Side-chain changes in a minibinder against a cupin domain protein

The starting design was an 87-residue minibinder modelled against a cupin domain-containing protein from Flavobacteriaceae. It sat with its third strand paired to a target strand and its second helix lying across the neighbouring strands.

Target sequence: MKQLLRFALCTALVLAVFGCKESAPATPADQSTPEAPETPKVASLEIDPLTDPLVVGKDYIQMFSDTLGVQMYLMTMKPGDSVGLHVHPDHTVYVLEGGKLMLYLDGTETMEMELPTGAGFVSGPLTDAATNIGDTEIQLIISEIYRPRE

Starting design: RRERMRRLEREVRRYVAERNRESKRKYPGLNLKRTVRREPDGFVVDTVDLDDPDNAFSFFIPDEHVEQLPQFLLLVDRVARRRRARR

Modelled complex:
């Protein structure tokens, strides 16, 4: 009796697979669009636009590359510029032009940072906001790494 | 200048040692290991959470900016603690 129940369930699953195979030739629309995303660079990424660094910081970003699951860009912040709360994956930061930054970690803990030109940083995921509180322009090279670690 | 390089390395090691003591006092559940690597123009400080190797950090600071090292060490503490708490 347990065997008959398992066989019936397995048979139903097999019939469903056969149904998918048989319906594929009859539905040309099945192969027309769903598998071809409009923007191949972000086809498999599900990034929340409310916290995406490229969306939140869009006014300050010059994109360099978006490939191999990595987004690399230049961030330029003039005095007083502010980037709202955003979520980094694994990411890198290189300080091309230093300055004074106010960090807001998780929006709840502030830290005043003097970013020295030529410093570099590699970190796992981080939620932050930032304001340029200095009187000089800050330039950062940033990579957002969405490719899974191996 | 050999004397300046030795003085700078001693200063970096002192900052790291002070941070390690403060981290154990303030965050006793956070088991971080820091290593210092000398590079031609600066220092790399690698930090690993020994209880969660995915909670790792690396930063490079140029020789001329070593006085800013304590704030980066503190930043790593704060980020490492917050990432642990989210688990």
């Amino acid at each position: 009796m347990k065997q008959l129940l398992r066989f019936a369930l397995c048979t139903a699953l097999v019939l469903a697979v056969f149904g998918c195979k048989e319906s594929a030739p009859a539905t040309p629309a099945d192969q027309s669009t769903p598998e071809a995303p409009e923007t191949p660079k972000v086809a498999s990424l599900e990034i929340d636009p409310l916290t995406d660094p490229l969306v939140v910081g869009k006014d300050y970003i010059q994109m360099f590359s978006d490939t191999l699951g990595v987004q690399m860009y230049l961030m330029t912040m003039k005095p007083g510029d502010s980037v709202g709360l955003h979520v980094h994956p694994d990411h890198t930061v290189y300080v091309l032009e230093g300055g004074k930054l106010m960090l807001y970690l998780d929006g709840t803990e502030t830290m005043e940072m003097e970013l020295p030109t030529g410093a570099g940083f590699v970190s796992g995921p981080l939620t932050d906001a930032a304001t340029n509180i200095g009187d000089t322009e800050i330039q950062l090279i940033i990579s957002e790494i969405y490719r899974p670690r191996e | 200048r050999r004397e300046r390089m030795r003085r700078l390395e001693r200063e970096v090691r002192r900052y790291v040692a002070e941070r390690n003591r403060e981290s154990k006092r303030k965050y006793p559940g956070l088991n971080l290991k820091r290593t210092v690597r000398r590079e031609p123009d600066g220092f790399v400080v690698d930090t690993v959470d020994l209880d969660d190797p995915d909670n790792a950090f690396s930063f490079f600071i140029p020789d001329e900016h070593v006085e800013q090292l304590p704030q980066f060490l503190l930043l790593v503490d704060r980020v490492a603690r917050r990432r642990r708490a989210r688990r």

Every mutation below is in the binder, and every residue numbered above 100 belongs to the target. On the binder's strand, Ser58 and Phe60 made backbone hydrogen bonds with Val122 and Gly120. Its helix covered the nonpolar Leu105, Met111 and Met113, and arginines toward the helix end paired with Asp106 and Glu109. All structures and outcomes here come from computer prediction, and none was measured in an experiment.

The first trial combined Asp54Phe and Gln71Phe. Asp54, in a loop, had formed a salt bridge with Arg149, while Gln71, on the helix, touched Met113 and hydrogen-bonded to the Glu114 backbone. Predicted binding was reduced. Phe54 lay against Arg149 without the charge pairing, and Phe71 only grazed the target, so either could have been responsible.

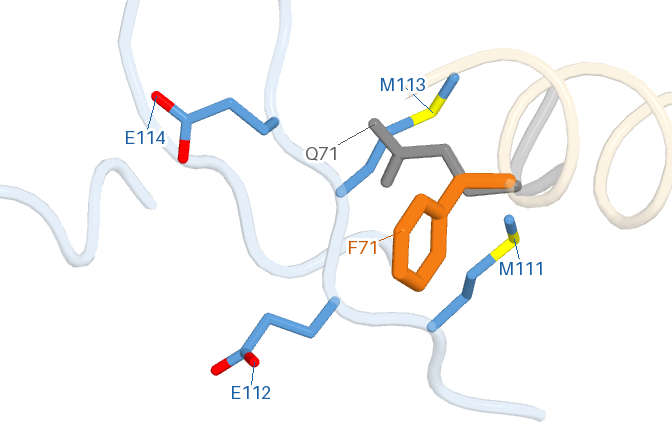
Gln71Phe is shown near target residues Met111 to Glu114, with the old side chain gray, the new one orange and the target blue. Dashes in these pictures mark polar contacts in a single prediction; the description keeps to bonds found in a majority of the models.

Ser58Leu and Leu75Asp changed a strand residue paired with Val122 and a helix residue resting on Leu105, Met111 and Met113. Computed binding went down. Leu58 preserved the strand pairing, but Asp75 reached only Met111. Placing a charge on this nonpolar patch was the likelier cost.

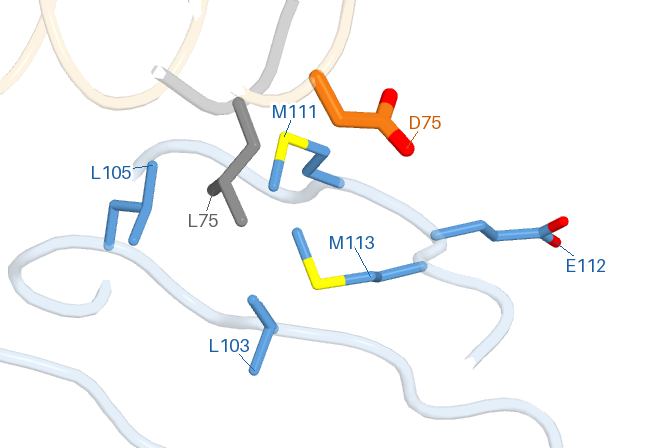
Leu75Asp is shown with the target's Leu103, Leu105, Met111 and Met113.

Next came Phe57Ile, at a strand position touching Ser123, and Arg86Tyr, at a salt bridge with Asp106. Predicted binding was unchanged. Ile57 still met Ser123 and Tyr86 hydrogen-bonded to Asp106, so each may have been an adequate substitute.

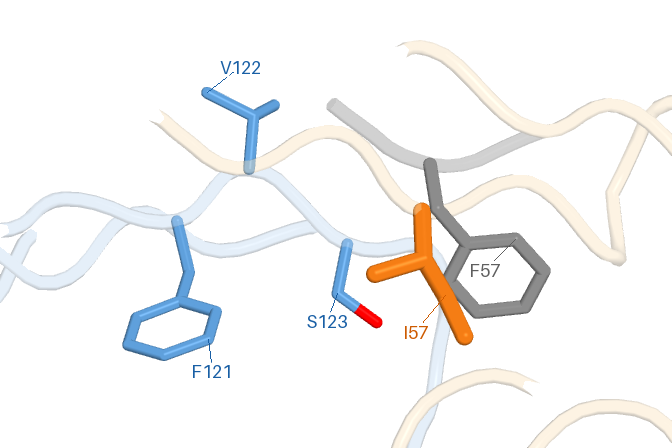
Phe57Ile is shown beside the target's Phe121, Val122 and Ser123.

Gln71Ile, tried alone, replaced the glutamine lying against Met113 and Glu114. The variant was a poorer predicted binder. Isoleucine touched Met111 and Met113 and gave up the hydrogen bond to Glu114, but contacts shifted elsewhere too, leaving the cause uncertain.

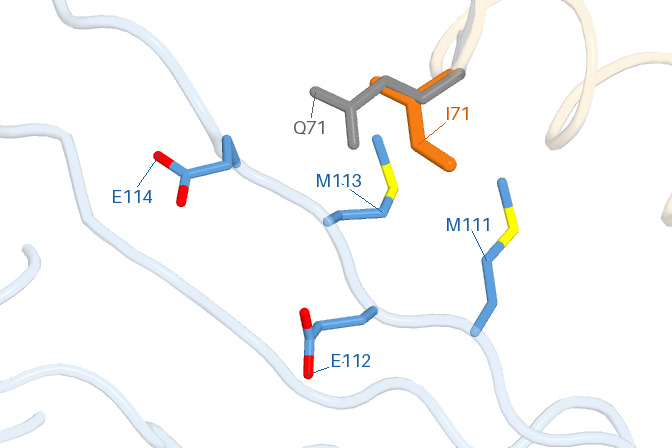
Gln71Ile is shown with target residues Met111 to Glu114.

Still on the starting design, Phe59Leu altered the strand's contact with Phe121, and Leu74Glu the helix's contact with Met111. Predicted binding was improved, and this became the best design so far. Both new residues kept the old partners, so the contacts do not explain the gain or show which mutation supplied it.

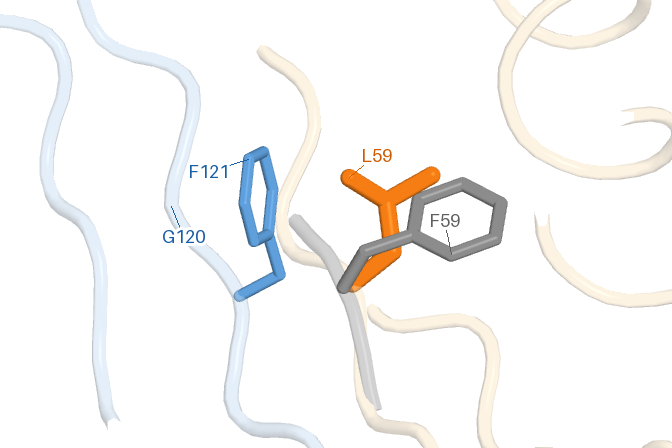
Phe59Leu is shown beside the target's Gly120 and Phe121.

On that new background, Gln71Pro replaced the glutamine that still met Met113 and Glu114. Computed binding held level, and the mutation was not kept. Proline touched only Met113, suggesting that the hydrogen bond to Glu114 was dispensable.

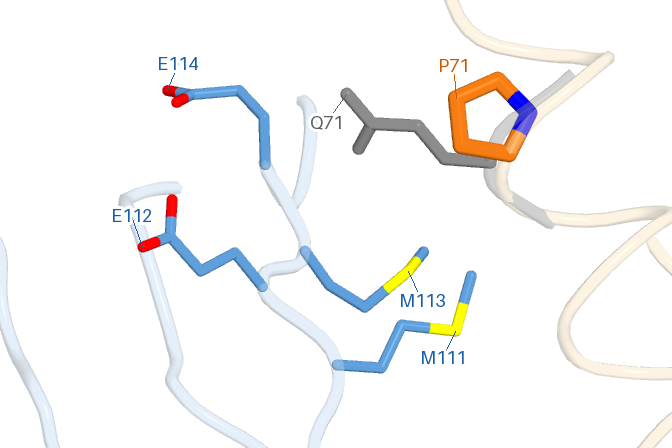
Gln71Pro is shown with target residues Met111 to Glu114.

Val79Ile enlarged a helix residue in contact with Leu126. Computed binding went up, and the mutation was carried forward. Isoleucine reached Phe121 as well as Leu126, while the binder's Val76 gained contact with Phe121 and Ser58 with Val122. The extra carbon probably filled nonpolar space between helix and target.

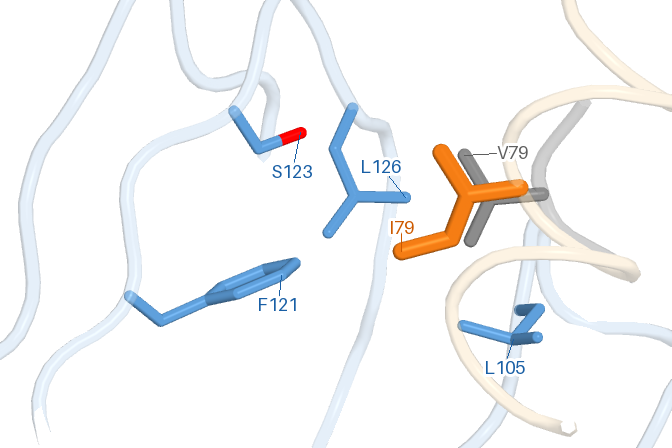
Val79Ile is shown among the target's Leu105, Phe121, Ser123 and Leu126.

Ser58Ile, opposite Val122, was tried with Arg78Phe. Arg78 had stretched over Leu105 and Met111, forming a salt bridge with Glu109 and a hydrogen bond to the Thr110 backbone. Predicted binding was much weaker. Ile58 retained the serine's contacts, whereas Phe78 lost Met111 and the polar links, and the binder's Arg82 lost its bridge to Glu109. An aromatic ring probably could not replace arginine's combination of reach and charge.

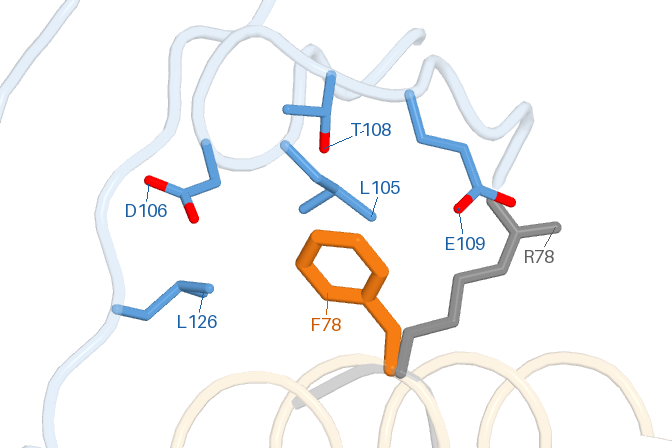
Arg78Phe is shown near the target's Leu105, Asp106 and Glu109, with the old binder laid onto the new pose.

Asp54Thr and Pro62Gln changed the loop's salt bridge partner for Arg149 and a strand residue against Gly118 and Ala119. Predicted binding stayed about the same, and neither was adopted. Thr54 retained a backbone hydrogen bond to Arg149 and Gln62 still touched Gly118, so this salt bridge seemed to matter little.

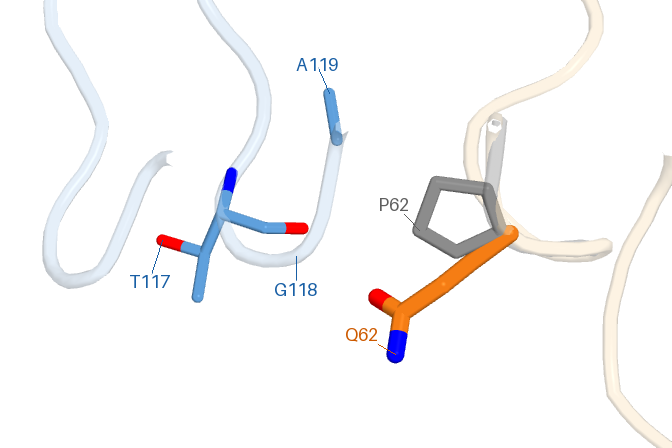
Pro62Gln is shown beside the target's Thr117, Gly118 and Ala119.

Glu67Gly and Phe72Trp both fell on the helix, where Glu67 had no lasting target contact and Phe72 met Met113, Leu115 and Pro116. Computed binding was unchanged, so the pair was set aside. Tryptophan added contact with Phe121 and a hydrogen bond to the Glu114 backbone. Either these were worth little, or glycine, which tends to destabilize helices, offset them.

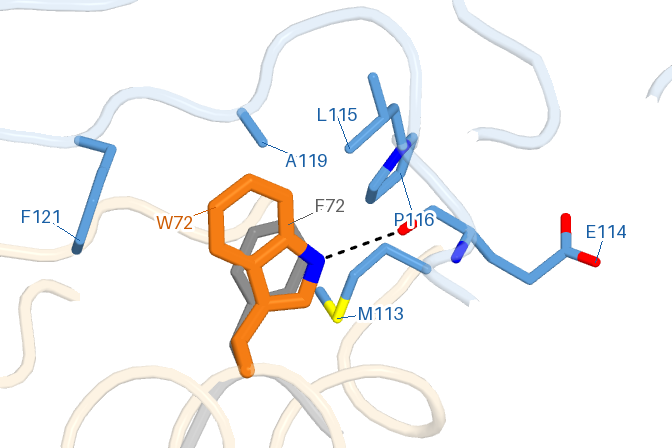
Phe72Trp is shown with target residues Met113 to Pro116 and Phe121.

The next trial paired Ile61Leu, at a strand position brushing Pro116 and Ala119, with Gln71Lys, where glutamine now touched only Met113. Predicted binding was similar to that of the best design so far. Leu61 remained marginal and Lys71 added Met111, apparently altering too little to matter.

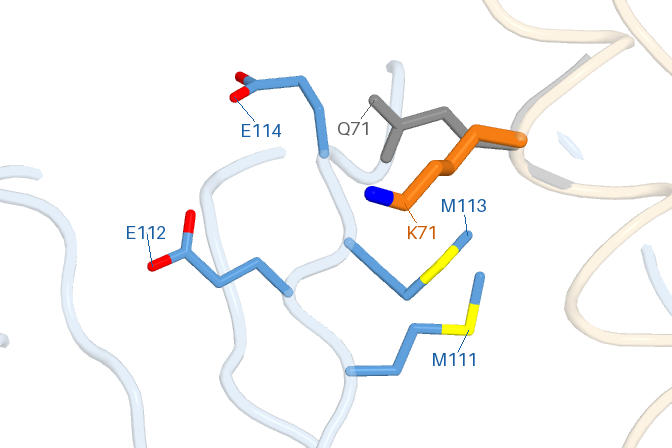
Gln71Lys is shown with target residues Met111 to Glu114.

Phe72Asn replaced the ring over Met113, Leu115 and Pro116, while Leu75Met replaced the leucine against Leu103, Leu105, Met111 and Met113. Computed binding again held steady. Asn72 touched only Pro116, but Met75 retained most of the leucine's partners. A large ring at position 72 therefore seemed optional, at least with that nonpolar patch covered.

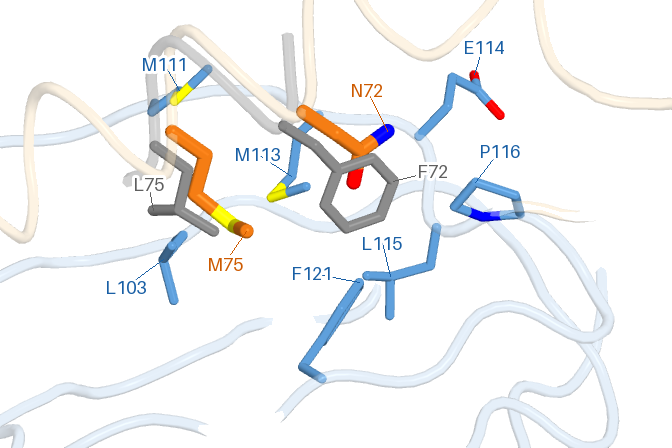
Leu75Met and Phe72Asn are shown with the target's Leu103, Met111, Met113 and Pro116.

Leu75Ser and Ile79Thr changed that same leucine and the isoleucine touching Phe121 and Leu126. This was a far poorer predicted binder. Ser75 lost Leu103 and Leu105, and Thr79 made only glancing contact. The smaller polar side chains probably left the hydrophobic centre poorly filled, though their shares cannot be separated.

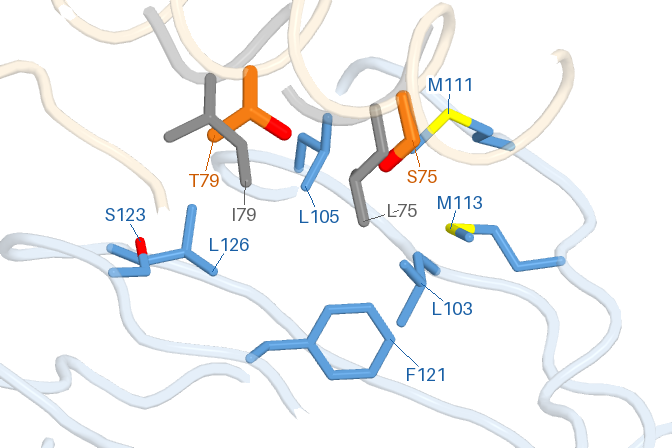
Leu75Ser and Ile79Thr are shown with the target's Leu103, Leu105, Phe121 and Leu126.

Asp63Ala changed a loop residue that made no consistent contact with the target. Predicted binding was unchanged. Alanine made none either, as expected for a position outside the interface.

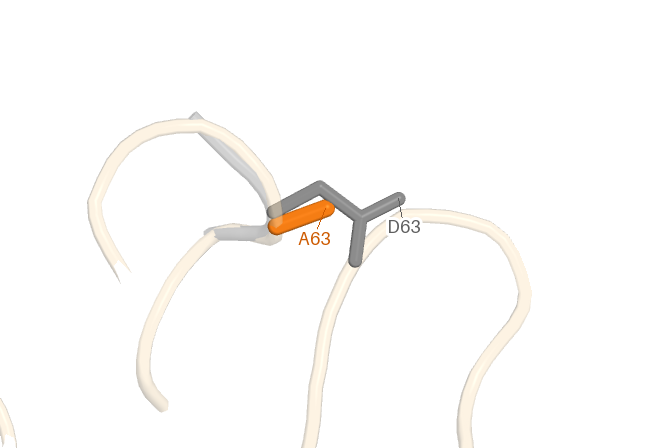
Asp63Ala is shown with no target residue near enough to draw.

Pro62Thr, beside Gly118 and Ala119, came with Arg78Pro, at the arginine spanning Leu105, Glu109, Thr110 and Met111. Computed binding went down. Thr62 kept Gly118, but Pro78 touched only Thr108. Since glutamine had been tolerated at position 62, losing the arginine was the likelier cause, perhaps compounded by proline straining the helix.

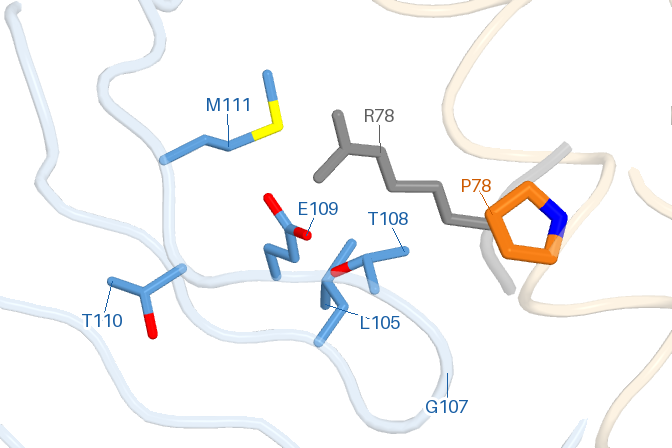
Arg78Pro is shown with the target's Leu105 and Gly107 to Met111.

The best design so far, unaltered since Val79Ile, then received Phe72Trp and Arg83Phe. Phe72 lay over Met113, Leu115 and Pro116, while Arg83, late in the helix, touched Pro125 near the like-charged Arg149. Predicted binding was stronger, and both mutations were kept. Trp72 again reached Phe121 and the Glu114 backbone, and Phe83 held Pro125 without a positive charge. Relief of repulsion is a plausible reason, although neither mutation was tested alone.

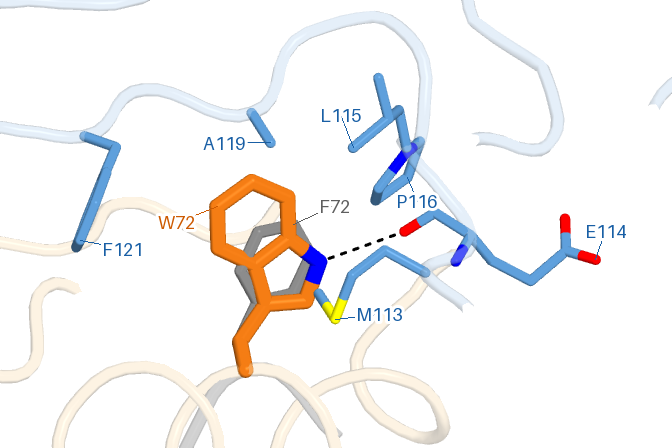
Phe72Trp is shown among the target's Met113, Glu114, Leu115, Pro116 and Phe121.

Trp72Met replaced that tryptophan, and Arg86Met an arginine now hydrogen-bonded to the Pro125 backbone. Predicted binding was essentially the same, and neither was retained. Met72 touched only Met113 and Met86 skimmed Pro125, suggesting that the lost contacts were not essential.

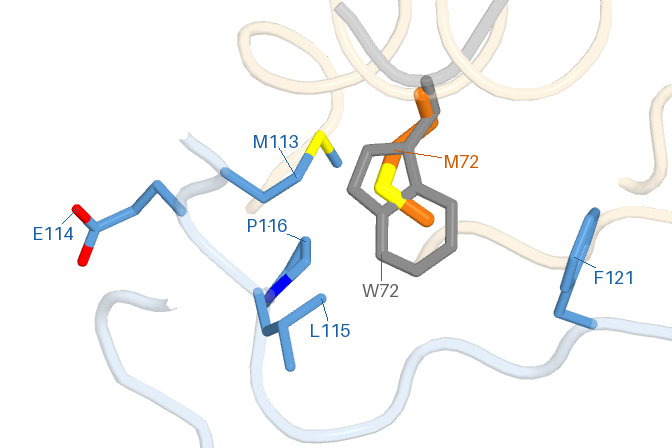
Trp72Met is shown with target residues Met113 to Pro116 and Phe121.

The best design overall carried Phe59Leu, Phe72Trp, Leu74Glu, Val79Ile and Arg83Phe, and was a far better predicted binder than the start.

Final design: RRERMRRLEREVRRYVAERNRESKRKYPGLNLKRTVRREPDGFVVDTVDLDDPDNAFSLFIPDEHVEQLPQWLELVDRIARRFRARR

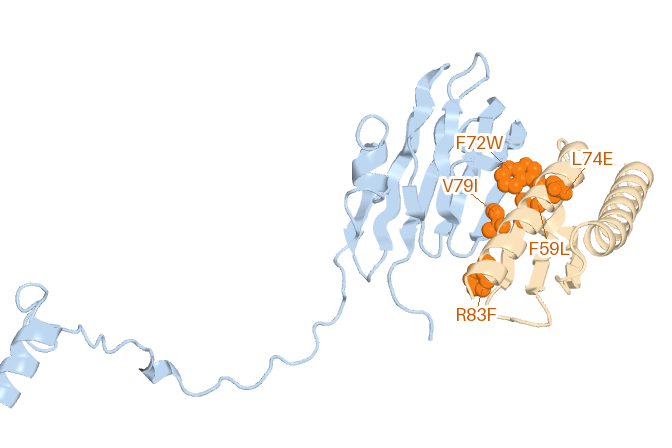
The final complex is shown with the target pale blue, the binder pale orange and the side chains that differ from the start as orange spheres.

For this target, the predictions favor a binder strand paired through its backbone with Gly120 and Val122, beside a helix covering Leu103, Leu105, Met111, Met113, Phe121 and Leu126. Binder positions 75, 78 and 79 appear to carry that interface: leucine or a similar nonpolar chain at 75, isoleucine at 79, and arginine at 78 to reach Glu109. They also favor Leu59 together with Glu74, and Trp72 together with an uncharged Phe83, although position 72 accepted quite different side chains. Positions 57, 61, 63 and 86 tolerated the changes tried. The predictions argue against small polar or acidic residues in the hydrophobic centre, against replacing Arg78, and against isoleucine, and possibly phenylalanine, at position 71.